Student: What is the target, and where does the binder sit?

Tutor: It is a DUF2250 domain-containing protein from Thermodesulfobacterium, possibly just one domain. An antibody Fv covers helices and loops drawn from both ends of its sequence.

Student: The target reads: MSKTSLPWEKLDHKDWEILKDLYKDGADCAKFIARRFGWDLKETIEKLKKLEKEKFLKRVKGRFAIIRGKLKHMNHTYYEVTREVKLYFRRSKYSFKRS

The starting Fv reads: VH: QVQLVESGPALVKPTQTLTLTCSFSGFSLSSGSIQFSWIRQPPGKALEWLALIYSDDYKRYSSSLKTRLTISKDTSKSQVVLTMTNMDPVDTATYYCARSLPPTEKPTNNFGLWGRGTLVTVSS VL: QPVLTQPPSASGTPGQRVTISCSGSSSNIDDYVYSWYQQVPGTAPKLLIYGNDERLSGVPDRFSGSKSATSASLAISGLQSEDEADYYCAAAPFPPIGFEVFGGGTKLTVL

Modelled complex:
């Protein structure tokens, strides 16, 4: 049974922008993502839900969390990249040796 | 078989507009991450990236040349098209079409598939 | 957009190990992924190394790539006469935003 791979090939360029932004600068919500990129909020919400369903993102849990260096009361849905996405980005930044 | 083939070769006069077509075969554009680029190489000089287009129509251009470049694609004809206006003798070069590798578990934004290149000569 | 600096030439004798460097000028070099291309005169460039250190299928294992915080390197061990070519480093931002910025190229001579 082979290891499960995420459907990387189905991501469009906006999906990749979201993953890069959240990987580099940490979790955020649809409102601030849409504002930062100048995107439609409804479309951004739907993309985040899809990325969560496909296991690229997960929701930040709890009543409070550190979000981009600030303590926040969790009044919005905040998403962060999953471990598989973190591993993908680490490979792109540094040499990865396999045998 | 997977391949890219540039149109040409071409001979153009200064100020004319160059249109190059890259015909591709042997693969599908079902992925939104597939990227095509045009790269040129003047005789005896280094490679210079010109423009890209993704299968979802996102486009980028070399900052120094962007006012002269237009990239487009026609999925039904399996073609990518570059238009470059106001050609000058310094634009004489071999022009290449290239495709990025499909994404996998590894970063793949790089050009694993190249056409053979087409010579474009600009002379008065 | 980074400027990639390569030595204009390098040389070695058969059997030696040669390293070709590629240094970036931008403070955001850590956001880029490096590739290496071989170009035999009169032919199209050919991808050797992608993802900083991954060999493309069919590339001999004597070619290896690496990246530090400020530079990338291509190493060729067991140098052979057919390795005489131009070598280009390239850097791209993380997909799919990426385009590749090419270095100026290094002419490798096998003595």
């Amino acid at each position: 049974m082979s290891k499960t791979s995420l459907p990387w090939e189905k991501l469009d360029h906006k999906d990749w922008e979201i993953l890069k932004d959240l990987y580099k600068d940490g979790a955020d919500c649809a409102k601030f993502i849409a504002r930062r990129f100048g995107w439609d909020l409804k479309e951004t919400i739907e993309k985040l839900k899809k990325l969560e369903k496909e296991k690229f993102l997960k929701r930040v849990k709890g009543r409070f969390a550190i979000i981009r260096g600030k303590l926040k009361h969790m009044n919005h849905t905040y998403y962060e990249v999953t471990r598989e996405v973190k591993l993908y980005f680490r490979r792109s930044k540094y040499s990865f040796k396999r045998s | 078989q997977v391949q890219l083939v540039e149109s040409g070769p071409a001979l153009v006069k200064p100020t004319q507009t160059l249109t190059l077509t890259c015909s591709f075969s042997g693969f599908s554009l079902s992925s939104g991450s597939i990227q095509f680029s045009w790269i040129r190489q003047p005789p005896g000089k280094a490679l210079e990236w010109l423009a890209l287009i993704y299968s979802d129509d996102y486009k980028r251009y070399s900052s120094s040349l962007k006012t002269r470049l237009t990239i487009s694609k026609d999925t039904s004809k399996s073609q990518v098209v570059l238009t470059m206006t106001n050609m000058d003798p310094v634009d004489t070069a071999t022009y290449y079409c290239a495709r990025s590798l499909p994404p996998t578990e590894k970063p793949t934004n790089n050009f694993g598939l190249w056409g053979r290149g087409t010579l474009v000569t600009v002379s008065s | 957009q980074p400027v990639l600096t390569q030595p204009p030439s390098a040389s070695g004798t058969p059997g030696q190990r040669v390293t070709i460097s590629c240094s970036g000028s931008s403070s955001n070099i850590d956001d880029y992924v490096y590739s290496w291309y071989q170009q035999v005169p009169g032919t199209a460039p050919k991808l050797l190394i992608y993802g900083n250190d991954e060999r493309l299928s069919g590339v001999p294992d004597r070619f290896s790539g690496s990246k530090s915080a400020t530079s990338a390197s291509l190493a060729i061990s067991g140098l052979q006469s057919e390795d005489e070519a131009d070598y280009y480093c390239a850097a791209a931002p993380f997909p799919p935003i990426g385009f590749e910025v090419f270095g100026g190229g290094t002419k490798l001579t096998v003595l």

Tutor: H: and L: mark heavy and light chain residues, numbered sequentially along each chain, and target residues have no prefix. All structures and binding outcomes here are computed, not measured. The starting Fv is our first working design.

Student: What comes of H:P103L, L:Y32N, L:N52T and L:F94Y together? H:P103 rests on E9, L:N52 hydrogen-bonds to the S92 backbone, L:F94 meets Y88, F89 and S92, and L:Y32 has no stable partner.

Tutor: They are predicted to diminish binding. No reliable pose emerges, so blame cannot be assigned.

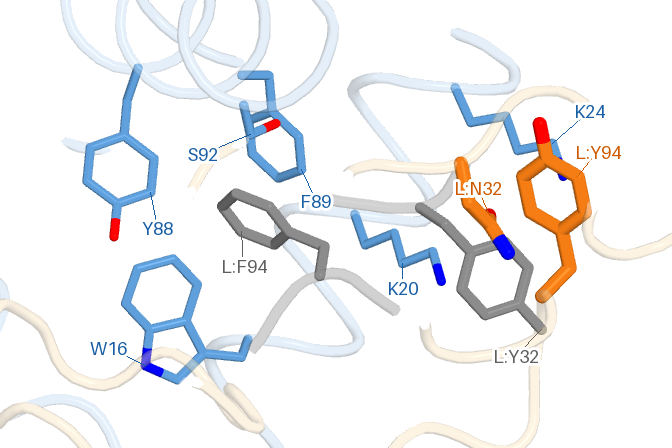
L:F94Y and L:Y32N overlaid on the earlier pose near W16, Y88 and F89, with old side chains gray, new ones orange and target residues blue. Here and below, any dashes link polar atoms that lie close in one sampled model; the description keeps to bonds found in a majority of the models.

Student: And H:P103D with H:K106M? The proline touches E9, and the lysine's backbone bonds to Y88.

Tutor: A predicted loss, with the placement uncertain. Aspartate might repel E9, but neither change is tested alone.

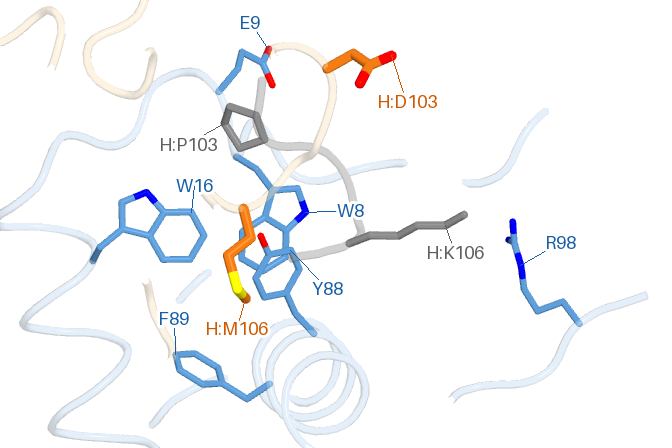
H:K106M and H:P103D overlaid on the earlier pose near E9 and Y88.

Student: What about H:P107G alone, where proline lies against S92?

Tutor: It comes out behind in the prediction, without a trustworthy pose. Glycine removes the side chain and frees the backbone, which may cost CDR-H3 both packing and shape.

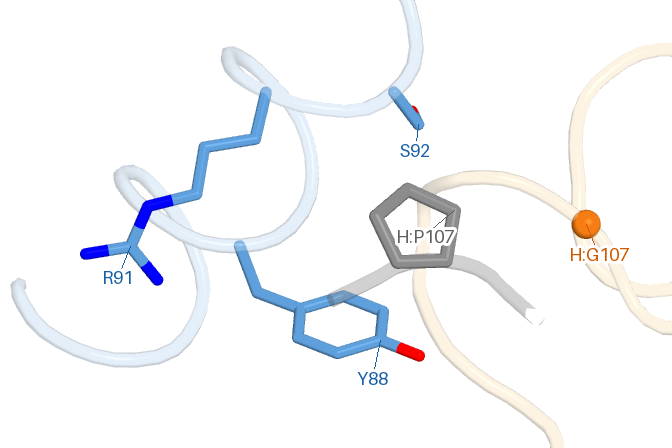
H:P107G overlaid on the earlier pose near Y88, R91 and S92.

Student: Suppose H:P107G joins H:S31D, H:S33I and L:P96V. Besides the S92 contact, H:S31 bonds to the E9 backbone, H:S33 grazes L11, and L:P96 sits on W16.

Tutor: This is predicted to diminish binding, and the docking is unresolved. The glycine could be enough to explain it.

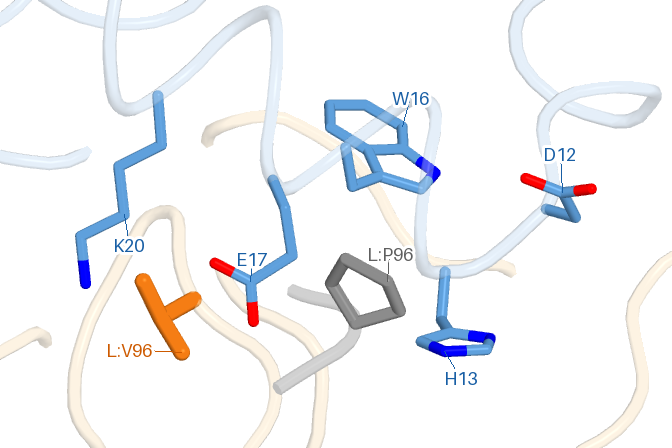
L:P96V overlaid on the earlier pose near W16 and E17.

Student: How about H:G32D and H:Y58D? The glycine brushes L11 and D12, and the tyrosine leans on H13.

Tutor: Predicted binding holds about level, so the working design stays. The pose shifts: H:D58 still meets H13, while H:D32 presses against the like-charged D12. A new salt bridge from H:E105 to R98 may offset that repulsion.

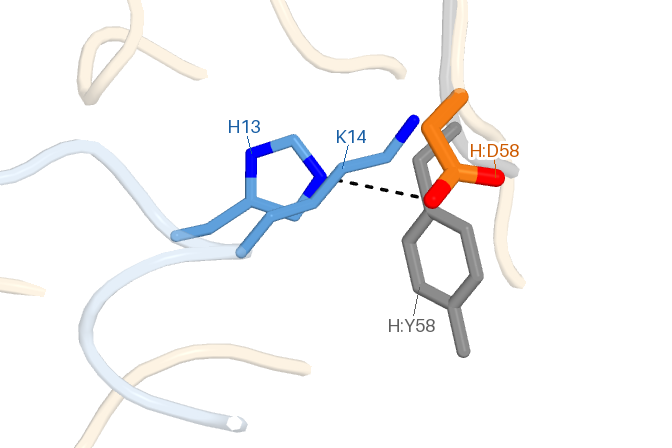
H:Y58D near H13 and K14, with the old binder overlaid on the new pose.

Student: Take H:D56W, L:G51E, L:P93L and L:P96G. H:D56 bonds to H13 beside D12, L:G51 has no steady contact, L:P93 skims K20, and L:P96 touches W16.

Tutor: The mutant falls behind in the prediction and has no dependable pose. Losing two CDR-L3 prolines might loosen that loop, though any of the changes could be responsible.

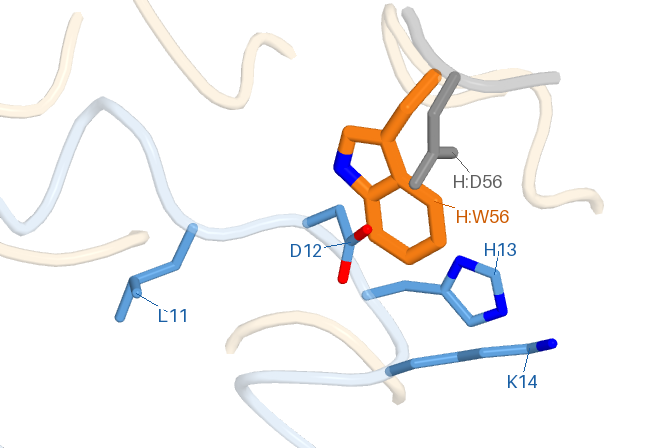
H:D56W overlaid on the earlier pose near D12, H13 and K14.

Student: And H:G32Y, H:S33V, H:P103K and L:I97R? The first two positions lightly touch L11, with H:G32 also brushing D12. H:P103 meets E9, and L:I97 meets E17.

Tutor: The result is a predicted loss, with no clear placement. Offering positive charges to those glutamates is apparently insufficient in this combination.

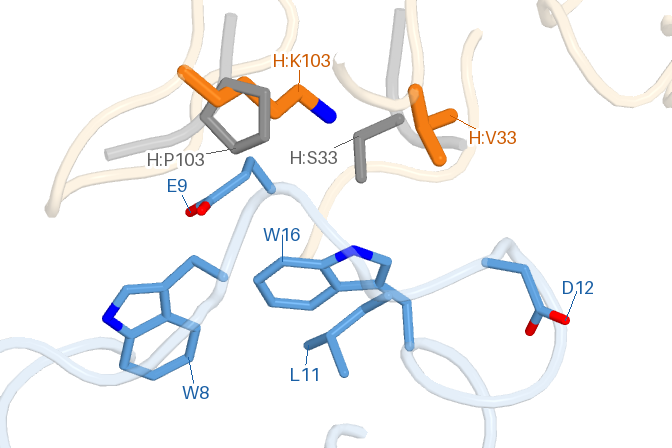
H:S33V and H:P103K overlaid on the earlier pose near E9 and L11.

Student: What does L:I97D do, replacing the isoleucine against E17?

Tutor: The prediction hardly moves, and we leave the change out. Aspartate sits near the like-charged E17, while the H:D56 bond to H13 and the L:D31 salt bridge to K24 disappear. The contacts don't explain why this costs so little.

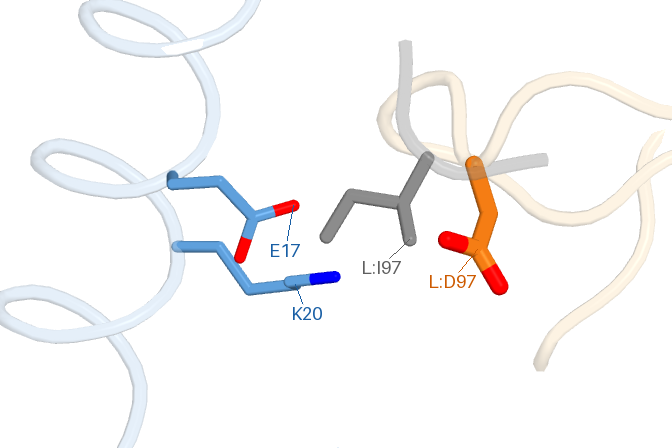
L:I97D near E17 and K20.

Student: And H:S31Y, where serine bonds to the E9 backbone?

Tutor: Predicted binding is essentially unchanged, so serine stays. Tyrosine lies against E9, perhaps making up in packing for the lost hydrogen bond.

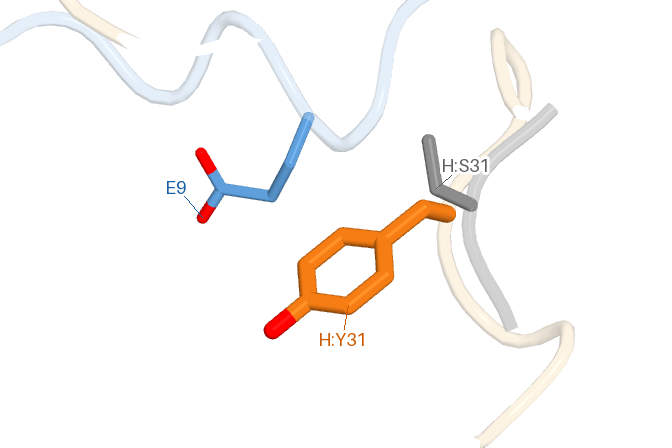
H:S31Y beside E9.

Student: Consider H:P107I, H:T108A, L:G51R and L:D53Y. H:P107 touches S92, H:T108 grazes Y88, L:G51 lacks a steady partner, and L:D53 meets S95.

Tutor: It is roughly a predicted tie and isn't kept. H:I107 reaches W16, L:Y53 covers S95 and F96, and L:R51 brushes Y88 and S92. That packing may balance the lost CDR-H3 backbone bonds to Y88 and R91.

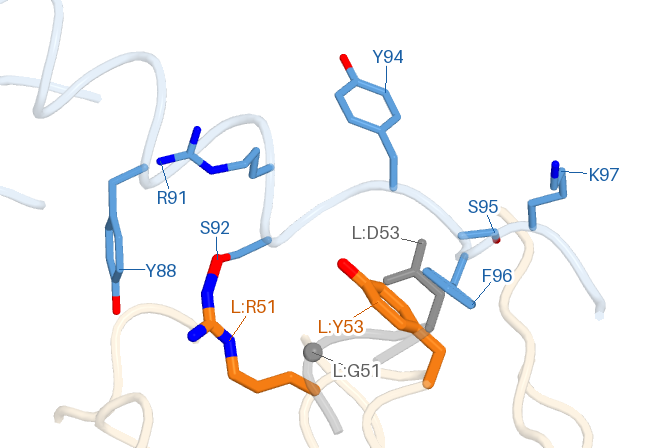
L:D53Y and L:G51R near Y88, S92, S95 and F96.

Student: What of H:E105N with L:D53E? The glutamate's backbone bonds to R91, and the aspartate touches S95.

Tutor: Modest as they look, they are predicted to diminish binding. With the pose in doubt, contacts offer no explanation.

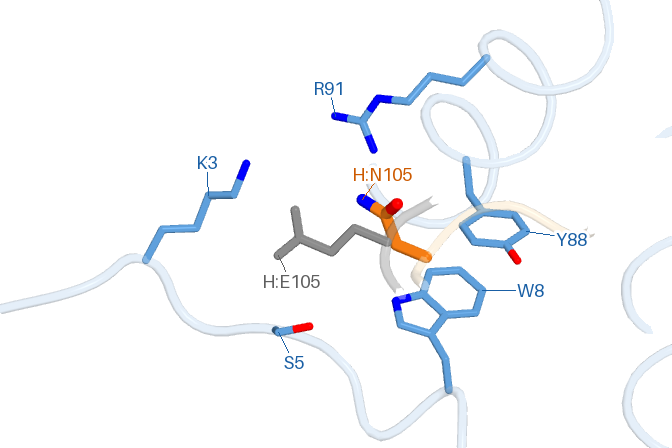
H:E105N overlaid on the earlier pose near W8, Y88 and R91.

Student: And H:D56I, H:P103R, L:D30Q and L:D53K? The old residues bond to H13, rest on E9, skim K93 and touch S95, respectively.

Tutor: This mutant comes out behind in the prediction, lacking a credible pose. Dropping three acids and adding two bases might sit poorly with a lysine-rich target.

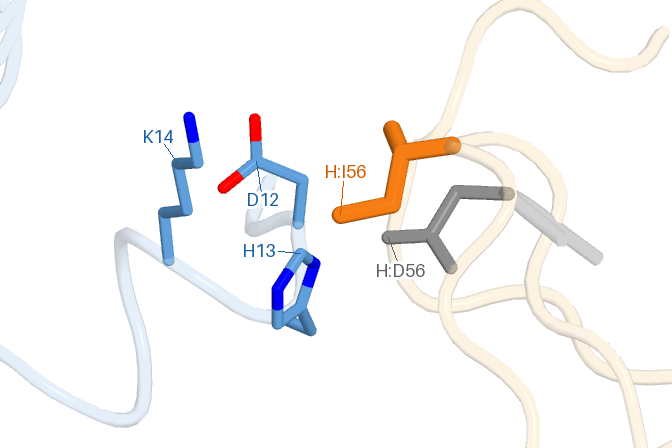
H:D56I near D12, H13 and K14.

Student: How do H:Y54W and L:I97E fare? The tyrosine has no lasting contact, and the isoleucine lies on E17.

Tutor: They are predicted to boost binding, giving a new working design. H:W54 spreads across D12, H13 and W16. L:E97, though near E17, forms a salt bridge with K20, and H:S33 gains backbone bonds to W8 and E9. Tryptophan's larger ring and glutamate's reach beyond aspartate plausibly help, but their shares are unknown.

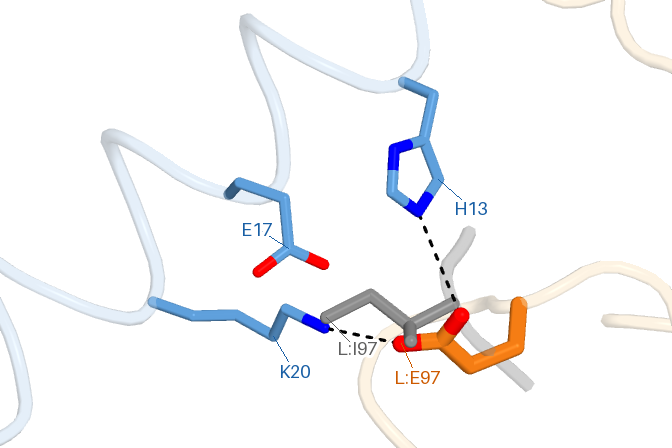
L:I97E near H13, E17 and K20.

Student: On that background, what about H:T104K? Threonine only brushes W8 and Y88.

Tutor: A predicted gain, which we carry forward. Lysine touches them just as lightly, so its own contacts don't explain it. The benefit may come from a shifted pose, in which H:D56 bonds to H13, H:K106 bonds to the R91 backbone, and H:P107 takes up packing on Y88 as L:F94 leaves it.

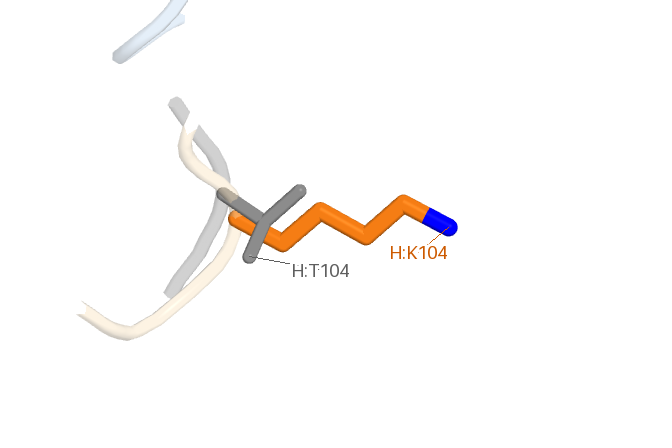
H:T104K, with no target residue close enough to be drawn.

Student: And H:S33Y with L:D31W? The serine now bonds to W16 and the W8 and L11 backbones while touching E9. The aspartate bonds to S95.

Tutor: The predicted loss is large, and no convincing pose remains, so both are discarded. Bulky rings probably disrupt close polar contacts, especially the serine's network, though neither change is isolated.

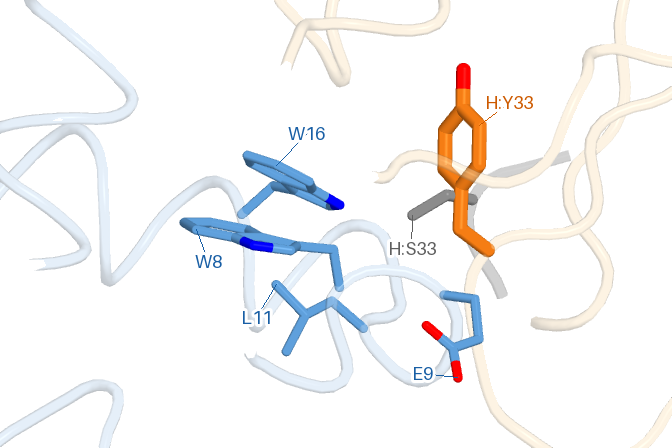
H:S33Y near W8, E9, L11 and W16.

Student: What about H:P102L, H:E105Y, L:N52D and L:F94P? H:P102 has no steady contact, H:E105 grazes Y88 and R91, and L:N52 grazes K93. L:F94 lies against W16, K20, F89, Y94 and F96.

Tutor: The mutant comes out ahead in the prediction and becomes the working design. In a shifted pose, H:Y105 rests on S5 and P7, its backbone bonding to E9, and L:P94 meets S92 and Y94. H:P107 gains W8, and the L:P95 backbone bonds to Y88. H:L102 and L:D52 have no stable partners. The new fit may outweigh the phenylalanine's lost packing, but no single change can be credited.

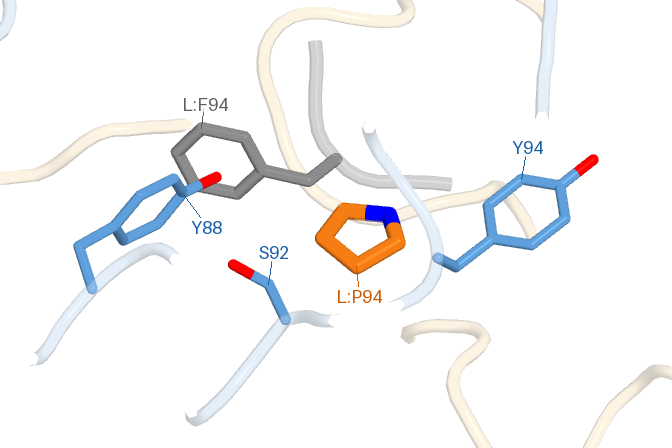
L:F94P near Y88, S92 and Y94, with the old binder overlaid on the new pose.

Student: Which design is best overall?

Tutor: That one, combining H:Y54W, H:P102L, H:T104K, H:E105Y, L:N52D, L:F94P and L:I97E. It is far ahead of the start in predicted binding, with a moderately confident interface.

Its sequence is: VH: QVQLVESGPALVKPTQTLTLTCSFSGFSLSSGSIQFSWIRQPPGKALEWLALIWSDDYKRYSSSLKTRLTISKDTSKSQVVLTMTNMDPVDTATYYCARSLLPKYKPTNNFGLWGRGTLVTVSS VL: QPVLTQPPSASGTPGQRVTISCSGSSSNIDDYVYSWYQQVPGTAPKLLIYGDDERLSGVPDRFSGSKSATSASLAISGLQSEDEADYYCAAAPPPPEGFEVFGGGTKLTVL

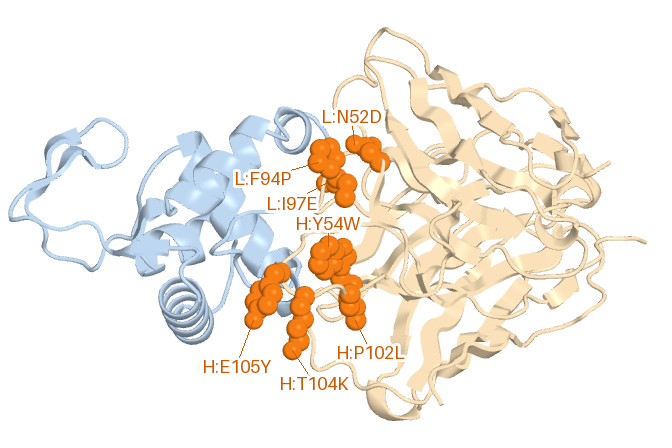
The final complex, with the target pale blue, the binder pale orange and side chains differing from the start as orange spheres.

Student: So what does this target want from a binder?

Tutor: The predictions favor rings against its exposed surfaces: H:W54 over D12, H13 and W16, H:Y105 on S5 and P7, H:P107 against W8, W16 and Y88, and CDR-L3 prolines at S92, Y94 and W16. They favor lysine at H:104, which ends up against E9, and small polar residues at H:33 and H:56, bonding to backbone around E9 to K14. R98 is held by a salt bridge from L:D31 and a hydrogen bond from L:Y32. H:31, H:58 and L:97 appear more tolerant.

The clearest thing to avoid is glycine at H:107. Bulkier residues at H:33 or H:56, tryptophan at L:31, and replacements for H:P103 or L:P96 also accompany predicted losses, though always alongside other changes.